User: The target is a lipoyl-binding domain-containing protein from Candidatus Thorarchaeota.

Target sequence: MEIEGFSFPTELYYHPDHTWAKLEGDRVRVGITPYAVQLAGEISVLTLRPIGKEVMIGGTIATLESNKWVGPLKCPVSGKIVESNLELEKNLGKLLEDSYGEGWISILEPIDLEEDLGQLIYGEVAVRDWMLLEMKGKGSA

Starting antibody Fv, numbered sequentially along each chain: VH: EVQLVQSGAEVKKPGASVKVSCKASGYTFTDRIIHWVRQAPGQGLEWMGRIYPSNGNTNYAQKFQGRVTMTRDTSISTAYMELSRLRSDDTAVYYCARRRLDYWGQGTLVTVSS VL: QSVLTQPPSVSEAPRQRVTISCSGSSSNIELGFVHWYQQLPGKAPKLLIYYNKKRPAGVSDRFSGSKSGTSASLAISGLQSEDEADYYCAAMDVRTLEWVFGGGTKLTVL

Predicted complex (target, then binder):
Amino acid sequence: MEIEGFSFPTELYYHPDHTWAKLEGDRVRVGITPYAVQLAGEISVLTLRPIGKEVMIGGTIATLESNKWVGPLKCPVSGKIVESNLELEKNLGKLLEDSYGEGWISILEPIDLEEDLGQLIYGEVAVRDWMLLEMKGKGSA
Amino acid sequence: EVQLVQSGAEVKKPGASVKVSCKASGYTFTDRIIHWVRQAPGQGLEWMGRIYPSNGNTNYAQKFQGRVTMTRDTSISTAYMELSRLRSDDTAVYYCARRRLDYWGQGTLVTVSS
Amino acid sequence: QSVLTQPPSVSEAPRQRVTISCSGSSSNIELGFVHWYQQLPGKAPKLLIYYNKKRPAGVSDRFSGSKSGTSASLAISGLQSEDEADYYCAAMDVRTLEWVFGGGTKLTVL
């Protein structure tokens, strides 16, 4: 679906702080929404967590630095990191150009997926309502 | 050791309500979802809903929406399931279970007969 | 009517291997995670396998799970008489967030 020119695939689960989770059977793929990338501005550094680390829902999955903001990207589900997108560190443009494809950040082996999914934003109505409030109430940050 | 201990068997008439309790021990009660699952005699398992003990939020299976209420009392680490407007096909063993259904209570037989 | 489909019964000789199938859909088995439960007569279910293939502490490595597409399998090797039980697959449907079960499979060791 599109909301104010930004894509939000309806099969994804969204954390309120603009990370997304894609269910891939035995793994969960994680990234950042294009809306949040655009709000961050000119991104200069993405610092990924090492393979083997466990991260809880709401914990830090990566750190982003831009001309407007420096801070943590919040993990959308609890899990152990099994892949980190090292190619993304070399080509940060993919964060916006292909946010839901090559712009992925980490792949996790989930720990409490069923419990965590109930805390995320999912489905056309919920995502639209969430994003309209986000865009109306602030520009974030 | 994780334990879930349920209240005793009940006999009810059609149209009544039943409230089953589930007391948790061996872990921090507010850290894990509690589910309710039932099993009619000789039949399979049926999920009824869940409660998040930290905040009291619930999700109910569509089949039970409007008839089931799940609550908890965090001061005594106890979850409750209340089923109203009972019918004979509500006769079942009612189980509580912890997240991912990893630990189960012993079950509570509820018999609904006229 | 169970949402996940299991054979009603399977049987096999002692020391042999048996598999129990579980059939579902994209929103439960394929995209979600499959768990398996053993239920001895008169007892509550006990977790055997979670997240498709993981074993909790204390569960024998004779039990293994796998998943392919919308189907999952529980395998039990080195069958013993104490393995006679009902076996259930379960998953949370990732769209509705409701848990769904197979109808159960009665295992007989002959």
């Amino acid at each position: 679906m599109e909301i104010e020119g930004f894509s939000f695939p309806t099969e994804l689960y969204y954390h309120p702080d603009h990370t997304w989770a894609k269910l891939e059977g035995d793994r969960v793929r994680v990234g950042i929404t294009p809306y949040a990338v655009q709000l961050a501005g000119e991104i200069s550094v993405l610092t990924l967590r090492p393979i083997g680390k466990e991260v809880m829902i709401g914990g830090t999955i990566a750190t982003l630095e831009s001309n407007k903001w420096v801070g943590p990207l919040k993990c959308p589900v609890s899990g152990k990191i099994v892949e980190s997108n090292l190619e993304l560190e070399k080509n940060l443009g993919k964060l916006l150009e292909d946010s839901y494809g090559e712009g992925w950040i980490s792949i996790l082996e989930p720990i409490d997926l069923e419990e965590d999914l109930g805390q995320l934003i999912y489905g056309e109505v919920a995502v639209r309502d969430w994003m309209l409030l986000e865009m109306k109430g602030k520009g974030s940050a | 050791e994780v334990q879930l201990v349920q209240s005793g068997a009940e006999v009810k008439k059609p149209g009544a309500s039943v409230k089953v309790s589930c007391k948790a021990s061996g872990y921090t009660f507010t850290d894990r979802i509690i589910h309710w699952v039932r099993q009619a005699p000789g039949q399979g398992l049926e999920w009824m809903g869940r409660i998040y003990p930290s905040n009291g939020n619930t999700n109910y299976a569509q089949k039970f929406q409007g008839r089931v209420t799940m609550t908890r009392d965090t001061s005594i680490s106890t979850a409750y399931m209340e089923l109203s407007r009972l019918r004979s096909d509500d006769t079942a063993v009612y189980y509580c279970a912890r997240r991912r259904l990893d630990y189960w209570g012993q079950g509570t037989l509820v018999t609904v007969s006229s | 009517q169970s949402v996940l489909t299991q054979p009603p019964s399977v049987s096999e000789a002692p020391r042999q291997r048996v598999t129990i199938s579980c059939s579902g859909s994209s929103s439960n088995i394929e995209l979600g995670f499959v768990h398996w439960y053993q239920q001895l007569p008169g007892k509550a279910p006990k977790l055997l396998i979670y997240y498709n293939k993981k074993r909790p502490a204390g569960v024998s490595d004779r039990f293994s799970g796998s998943k392919s597409g919308t189907s999952a399998s529980l395998a039990i090797s080195g069958l013993q008489s104490e393995d006679e039980a009902d076996y259930y697959c379960a998953a949370m449907d990732v769209r509705t967030l409701e848990w769904v079960f197979g109808g159960g499979t009665k295992l007989t060791v002959l």

Model: All structures and effects here are model predictions, not measurements, and real binding may differ.

User: What do light-chain G32Q and M92Y do?

Model: G32 grazes target G25, and M92 rests against target E114 and L117. Predicted binding is much weaker. The antibody sits differently, with Q32 hydrogen-bonding to the target's P110 and L113 backbone and Y92 trading L117 for L113. The added bulk may force this move.

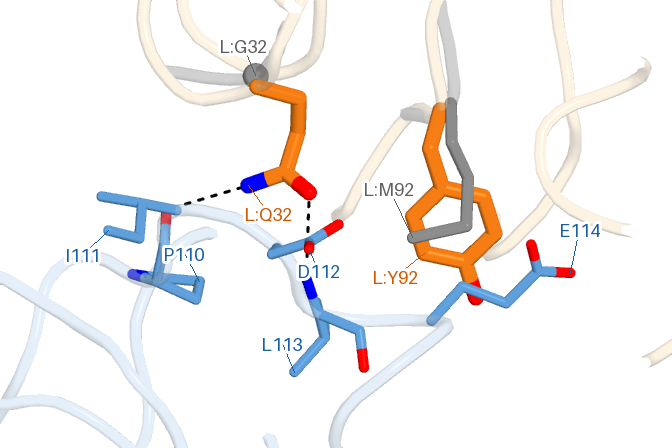
Light-chain G32Q and M92Y near target P110–E114, with the old binder laid onto the new pose, old side chains gray, new ones orange and target residues blue. Throughout, dashed lines are the polar contacts of just the one model drawn; the text counts only contacts that most of the models share.

User: And heavy-chain R100H with light-chain H35R and M92Y?

Model: R100 binds the target's I111 backbone and forms a salt bridge with D112, while H35 hydrogen-bonds to target E114, which M92 also touches. The mutant comes out far behind in the prediction, with no reliable placement. Histidine, shorter and mostly neutral, probably substitutes poorly for arginine beside D112.

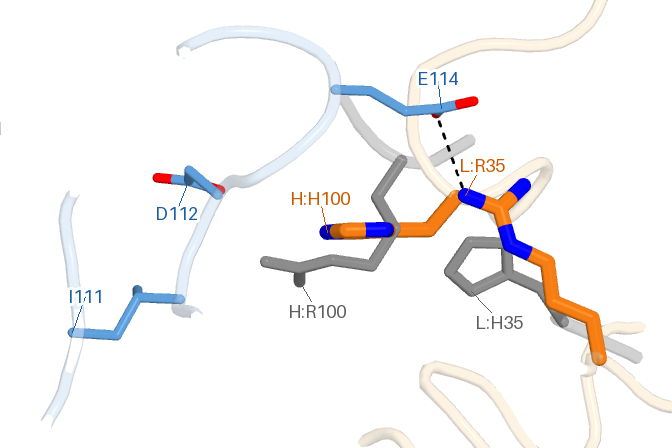
Heavy-chain R100H and light-chain H35R near target I111, D112 and E114.

User: What about light-chain Y51W and N52K?

Model: Y51 lies against target P110, I111 and E114, hydrogen-bonding to E114 and the I111 and L113 backbone. N52 brushes target G25 and D26. The modelled interaction gets weaker. The pose shifts, W51 only skims P110 and I111, and K52 finds no stable partner. Tryptophan apparently cannot reproduce tyrosine's hydrogen bonds.

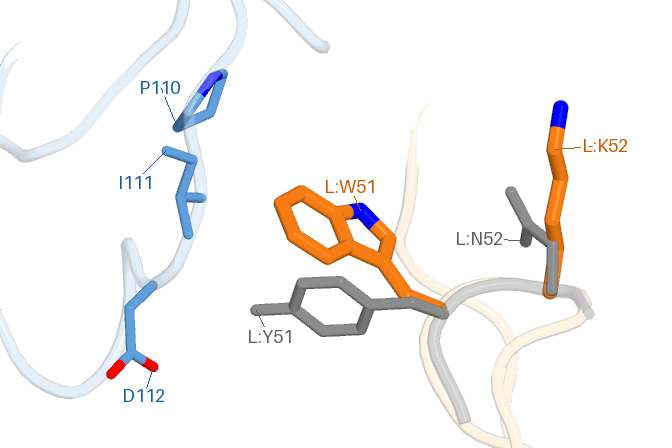
Light-chain Y51W and N52K near target P110–D112, with the old binder laid onto the new pose.

User: Heavy-chain R99Y with light-chain E30D and R95G?

Model: On the target, R99 forms a salt bridge with D112, E30 grazes G25, and R95 leans on Y122. The combination is computed to be strongly unfavorable, and its pose is uncertain. Removing positive charge beside the acidic D112 may contribute.

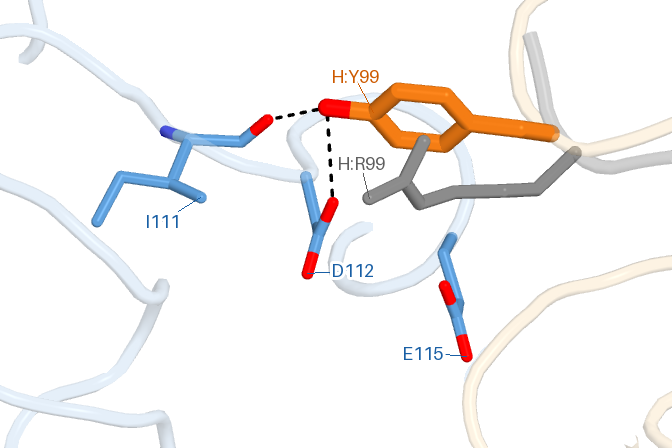
Heavy-chain R99Y near target I111, D112 and E115.

User: Heavy-chain Y52L with light-chain Y51E and M92N?

Model: Y52 brushes target E115 and G118, while Y51 and M92 both meet target E114. Predicted binding is far weaker, with no dependable pose. Glutamate might repel E114, and asparagine offers less nonpolar surface than methionine.

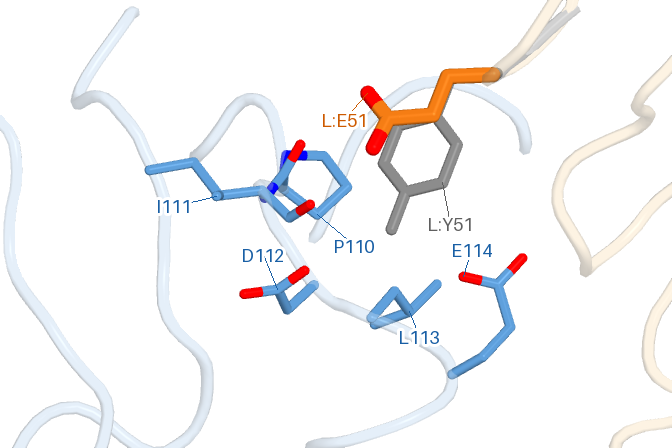
Light-chain Y51E near target P110–E114, with the mutant laid onto the earlier pose.

User: How about heavy-chain R32Y and light-chain L97F?

Model: R32 lightly touches target D112 and E115, and L97 sits against target L117. This pair comes out behind in the prediction. Y32 holds no contact, though F97 adds target Y13 and G118. Losing a charge near two acids may outweigh the extra packing.

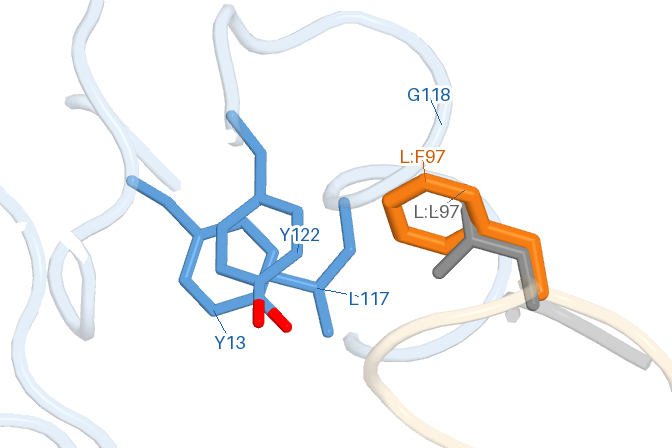
Light-chain L97F near target Y13, L117, G118 and Y122.

User: Light-chain G32Y and Y51F?

Model: G32 is just within reach of target G25, and Y51 hydrogen-bonds along target I111–E114. The modelled interaction gets much weaker. Y32 meets target L113, but F51 only grazes P110 and I111, and light-chain H35 releases E114. The missing hydroxyl is a likely cause, though bulk at position 32 may share the blame.

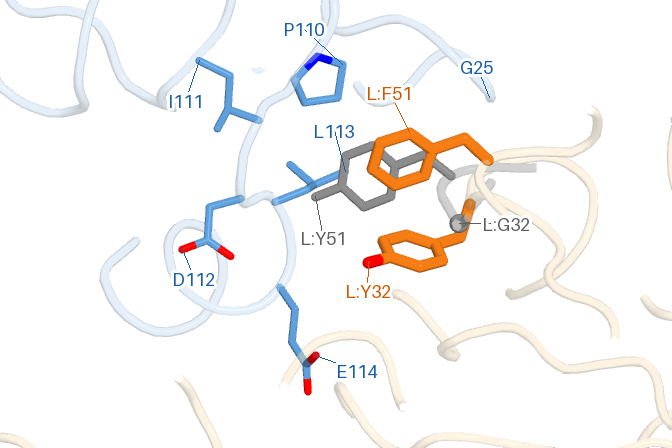
Light-chain Y51F and G32Y near target G25 and P110–E114.

User: What if light-chain Y51W comes with L97W?

Model: Y51 fits against target P110, I111 and E114, and L97 against target L117. Predicted binding is much weaker, and the model cannot place the antibody confidently. Two large indole rings may crowd the site.

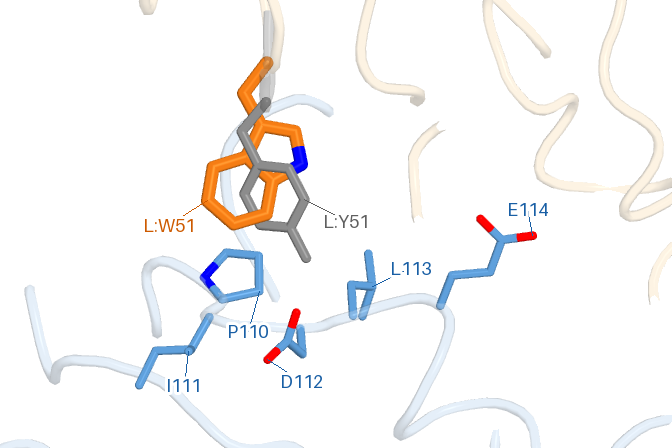
Light-chain Y51W near target P110–E114.

User: Light-chain R95L and L97I?

Model: R95 contacts target Y122, and L97 target L117. The substitutions are computed to be unfavorable. Both new residues keep those partners, so the contacts leave the decline unexplained.

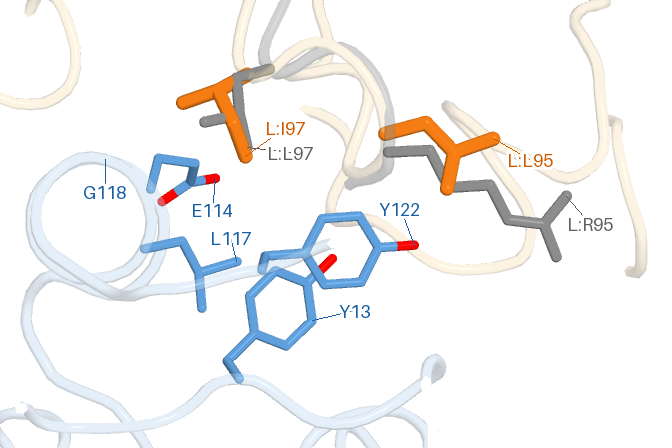
Light-chain L97I and R95L near target Y13, E114, L117, G118 and Y122.

User: Heavy-chain I33M with light-chain L31Y and Y51G?

Model: On the target, I33 touches E115, L31 skims L23 and G25, and Y51 grips the P110–E114 stretch. The modelled interaction gets weaker. M33 keeps E115, but Y31 and G51 make no lasting contact, and light-chain K54 loses its salt bridge with target E109. Removing the tyrosine side chain probably loosens that region.

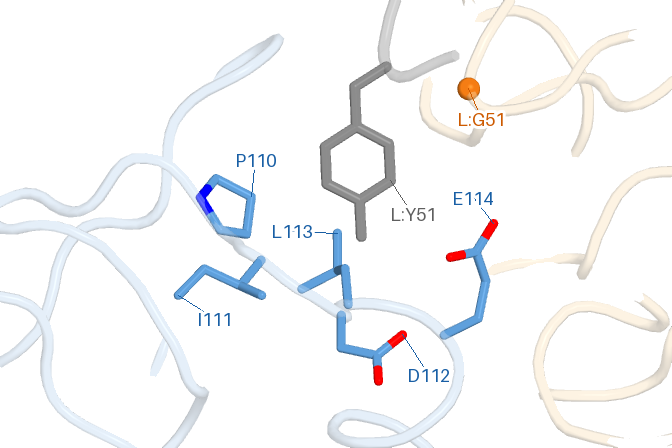
Light-chain Y51G near target P110–E114.

User: Heavy-chain I33V and light-chain E30K?

Model: I33 rests on target E115, and E30 brushes target G25. Predicted binding is stronger, and this mutant becomes the current lead. V33 keeps its packing and adds a backbone hydrogen bond to E115, and heavy-chain Y52 settles against target G118 and Q119, though light-chain R95 loosens from Y122. K30 has no fixed partner, but its charge may suit this acidic target. Either substitution could be responsible.

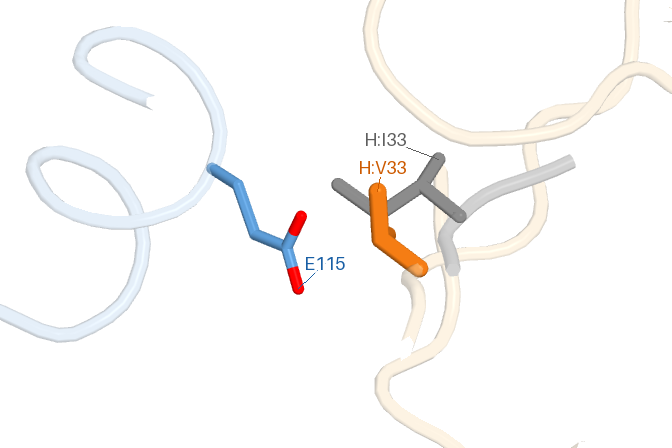
Heavy-chain I33V beside target E115.

User: From that lead, heavy-chain N59S with light-chain L31Y and R95W?

Model: All three touch the target lightly: N59 at G118, L31 at L23 and G25, and R95 at Y13 and Y122. The mutant falls far behind in the prediction. W95 packs against Y122, Y31 stays peripheral and S59 loses touch. Heavy-chain Y52 and R99 both lose packing, suggesting a disturbed fit.

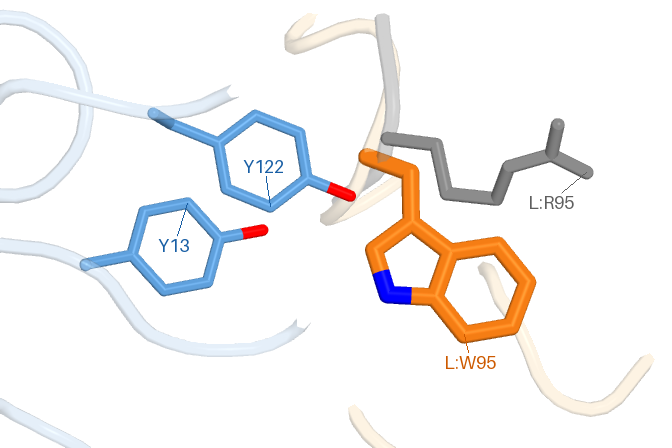
Light-chain R95W near target Y13 and Y122.

User: Light-chain H35N and L97W?

Model: H35 hydrogen-bonds to target E114, and L97 meets target L117. The pair is computed to be strongly unfavorable. W97 spreads over Y13, L117 and G118, but N35 loses E114, which now engages heavy-chain H35 and R50. Asparagine may be too short to hold that glutamate.

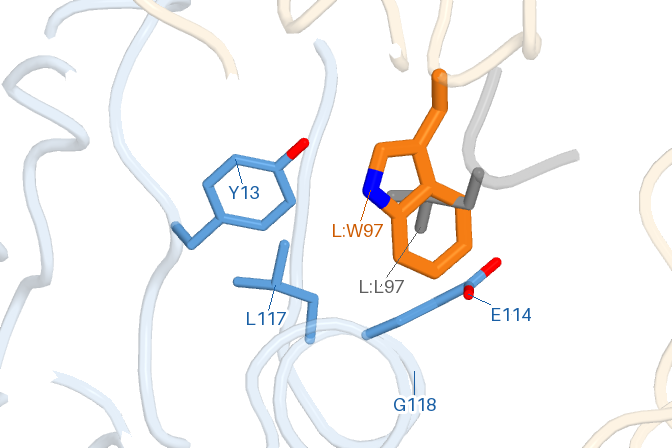
Light-chain L97W near target Y13, E114, L117 and G118.

User: Heavy-chain R100P and light-chain V94I?

Model: R100 holds target I111 and D112, while V94 touches target L23 and hydrogen-bonds through its backbone to Y13. Predicted binding is weaker. I94 keeps both contacts, but P100 has none, and heavy-chain R32 also loses a salt bridge with D112. Proline, uncharged and unable to donate hydrogen bonds, is the likelier cause.

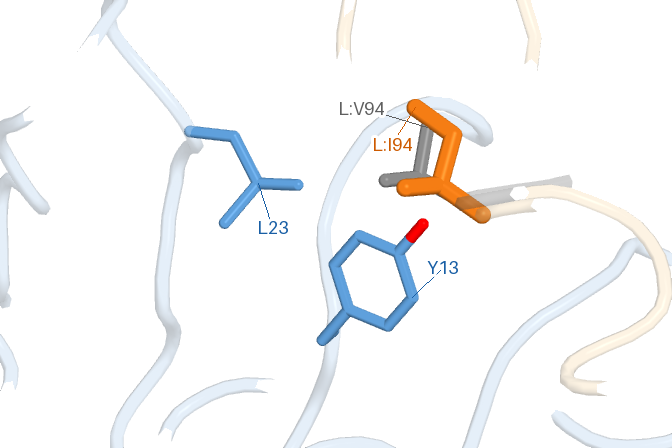
Light-chain V94I near target Y13 and L23.

User: Heavy-chain Y52W and light-chain K54P?

Model: Y52 covers target E115, G118 and Q119 and hydrogen-bonds to the E115 backbone, while K54 pairs with target E109. The modelled interaction gets far weaker. W52 keeps the packing without the hydrogen bond, and P54 loses the salt bridge. Proline may also distort its loop.

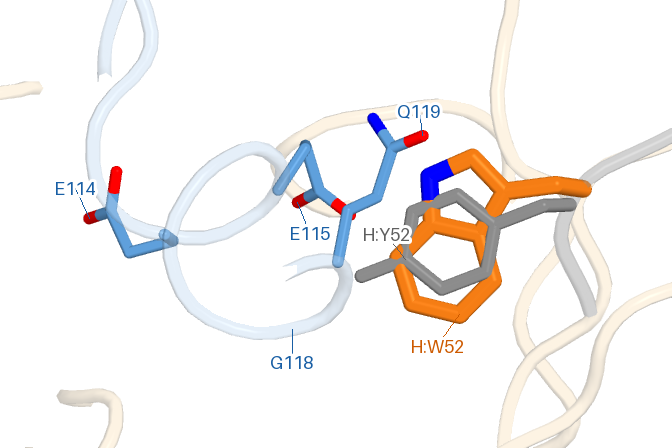
Heavy-chain Y52W near target E114, E115, G118 and Q119.

User: Heavy-chain V33F and Y52I with light-chain R95H?

Model: V33 and Y52 both contact target E115, Y52 also reaches G118 and Q119, and R95 grazes target Y13 and Y122. This mutant comes out ahead in the prediction and becomes the current lead. F33 keeps the packing and backbone hydrogen bond to E115, while I52 has no persistent contact. H95 both packs against and hydrogen-bonds to Y122, and light-chain V94 regains target L117. The compact polar ring may suit Y122, but no substitution can be credited alone.

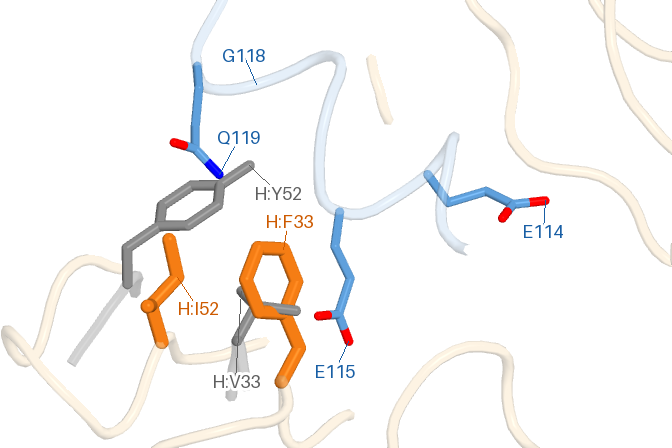
Heavy-chain Y52I and V33F near target E114, E115, G118 and Q119.

User: Light-chain L31M, H35N and Y51Q?

Model: L31 skims target L23 and G25, while H35 and Y51 both hydrogen-bond to target E114. Predicted binding is much weaker than the current lead's. M31 stays marginal, N35 disengages, and Q51 bonds only to the target's P110 backbone. Losing both hydrogen bonds to E114 probably matters most.

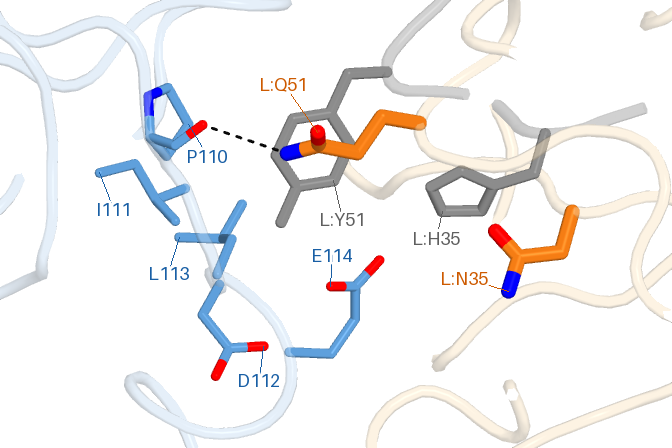
Light-chain Y51Q and H35N near target P110–E114.

User: Which design is best overall?

Model: The one carrying heavy-chain I33F and Y52I with light-chain E30K and R95H. Its predicted binding is much stronger than the starting antibody's, and its interface is confidently modelled.

Final sequence: VH: EVQLVQSGAEVKKPGASVKVSCKASGYTFTDRFIHWVRQAPGQGLEWMGRIIPSNGNTNYAQKFQGRVTMTRDTSISTAYMELSRLRSDDTAVYYCARRRLDYWGQGTLVTVSS VL: QSVLTQPPSVSEAPRQRVTISCSGSSSNIKLGFVHWYQQLPGKAPKLLIYYNKKRPAGVSDRFSGSKSGTSASLAISGLQSEDEADYYCAAMDVHTLEWVFGGGTKLTVL

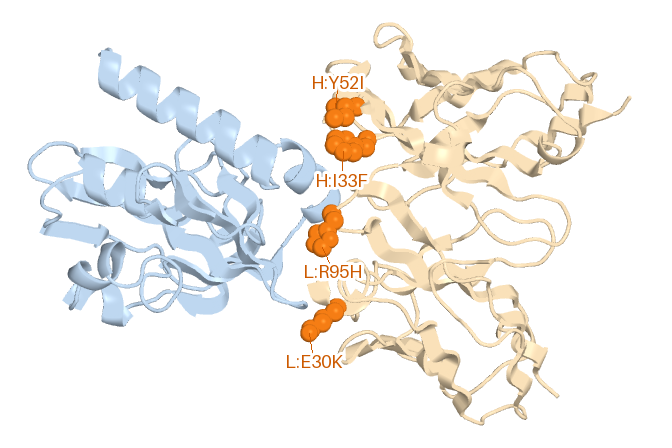
The whole final complex, with the target pale blue, the binder pale orange and side chains that differ from the start as orange spheres.

User: What does this target want from a binder?

Model: The predictions favor positive charge and hydrogen-bond donors along its acidic E109–E115 stretch. Heavy-chain R32, R99 and R100 surround target D112, and light-chain K54 pairs with E109. Light-chain H35 and Y51 hold E114, with the tyrosine also bonding to the target's backbone.

Around these, they favor nonpolar packing: heavy-chain F33 on target E115, light-chain F33 on P110 and L113, light-chain W99 on E114, and light-chain M92 and V94 on L117. Light-chain H95 supplies a small polar ring for target Y122.

They disfavor replacing light-chain Y51, H35 or M92, removing the charges facing D112 and E109, and adding bulk at light-chain positions 31, 32 or 97, even where that adds contacts. Every mutant combines substitutions, so these preferences for single positions remain inferences.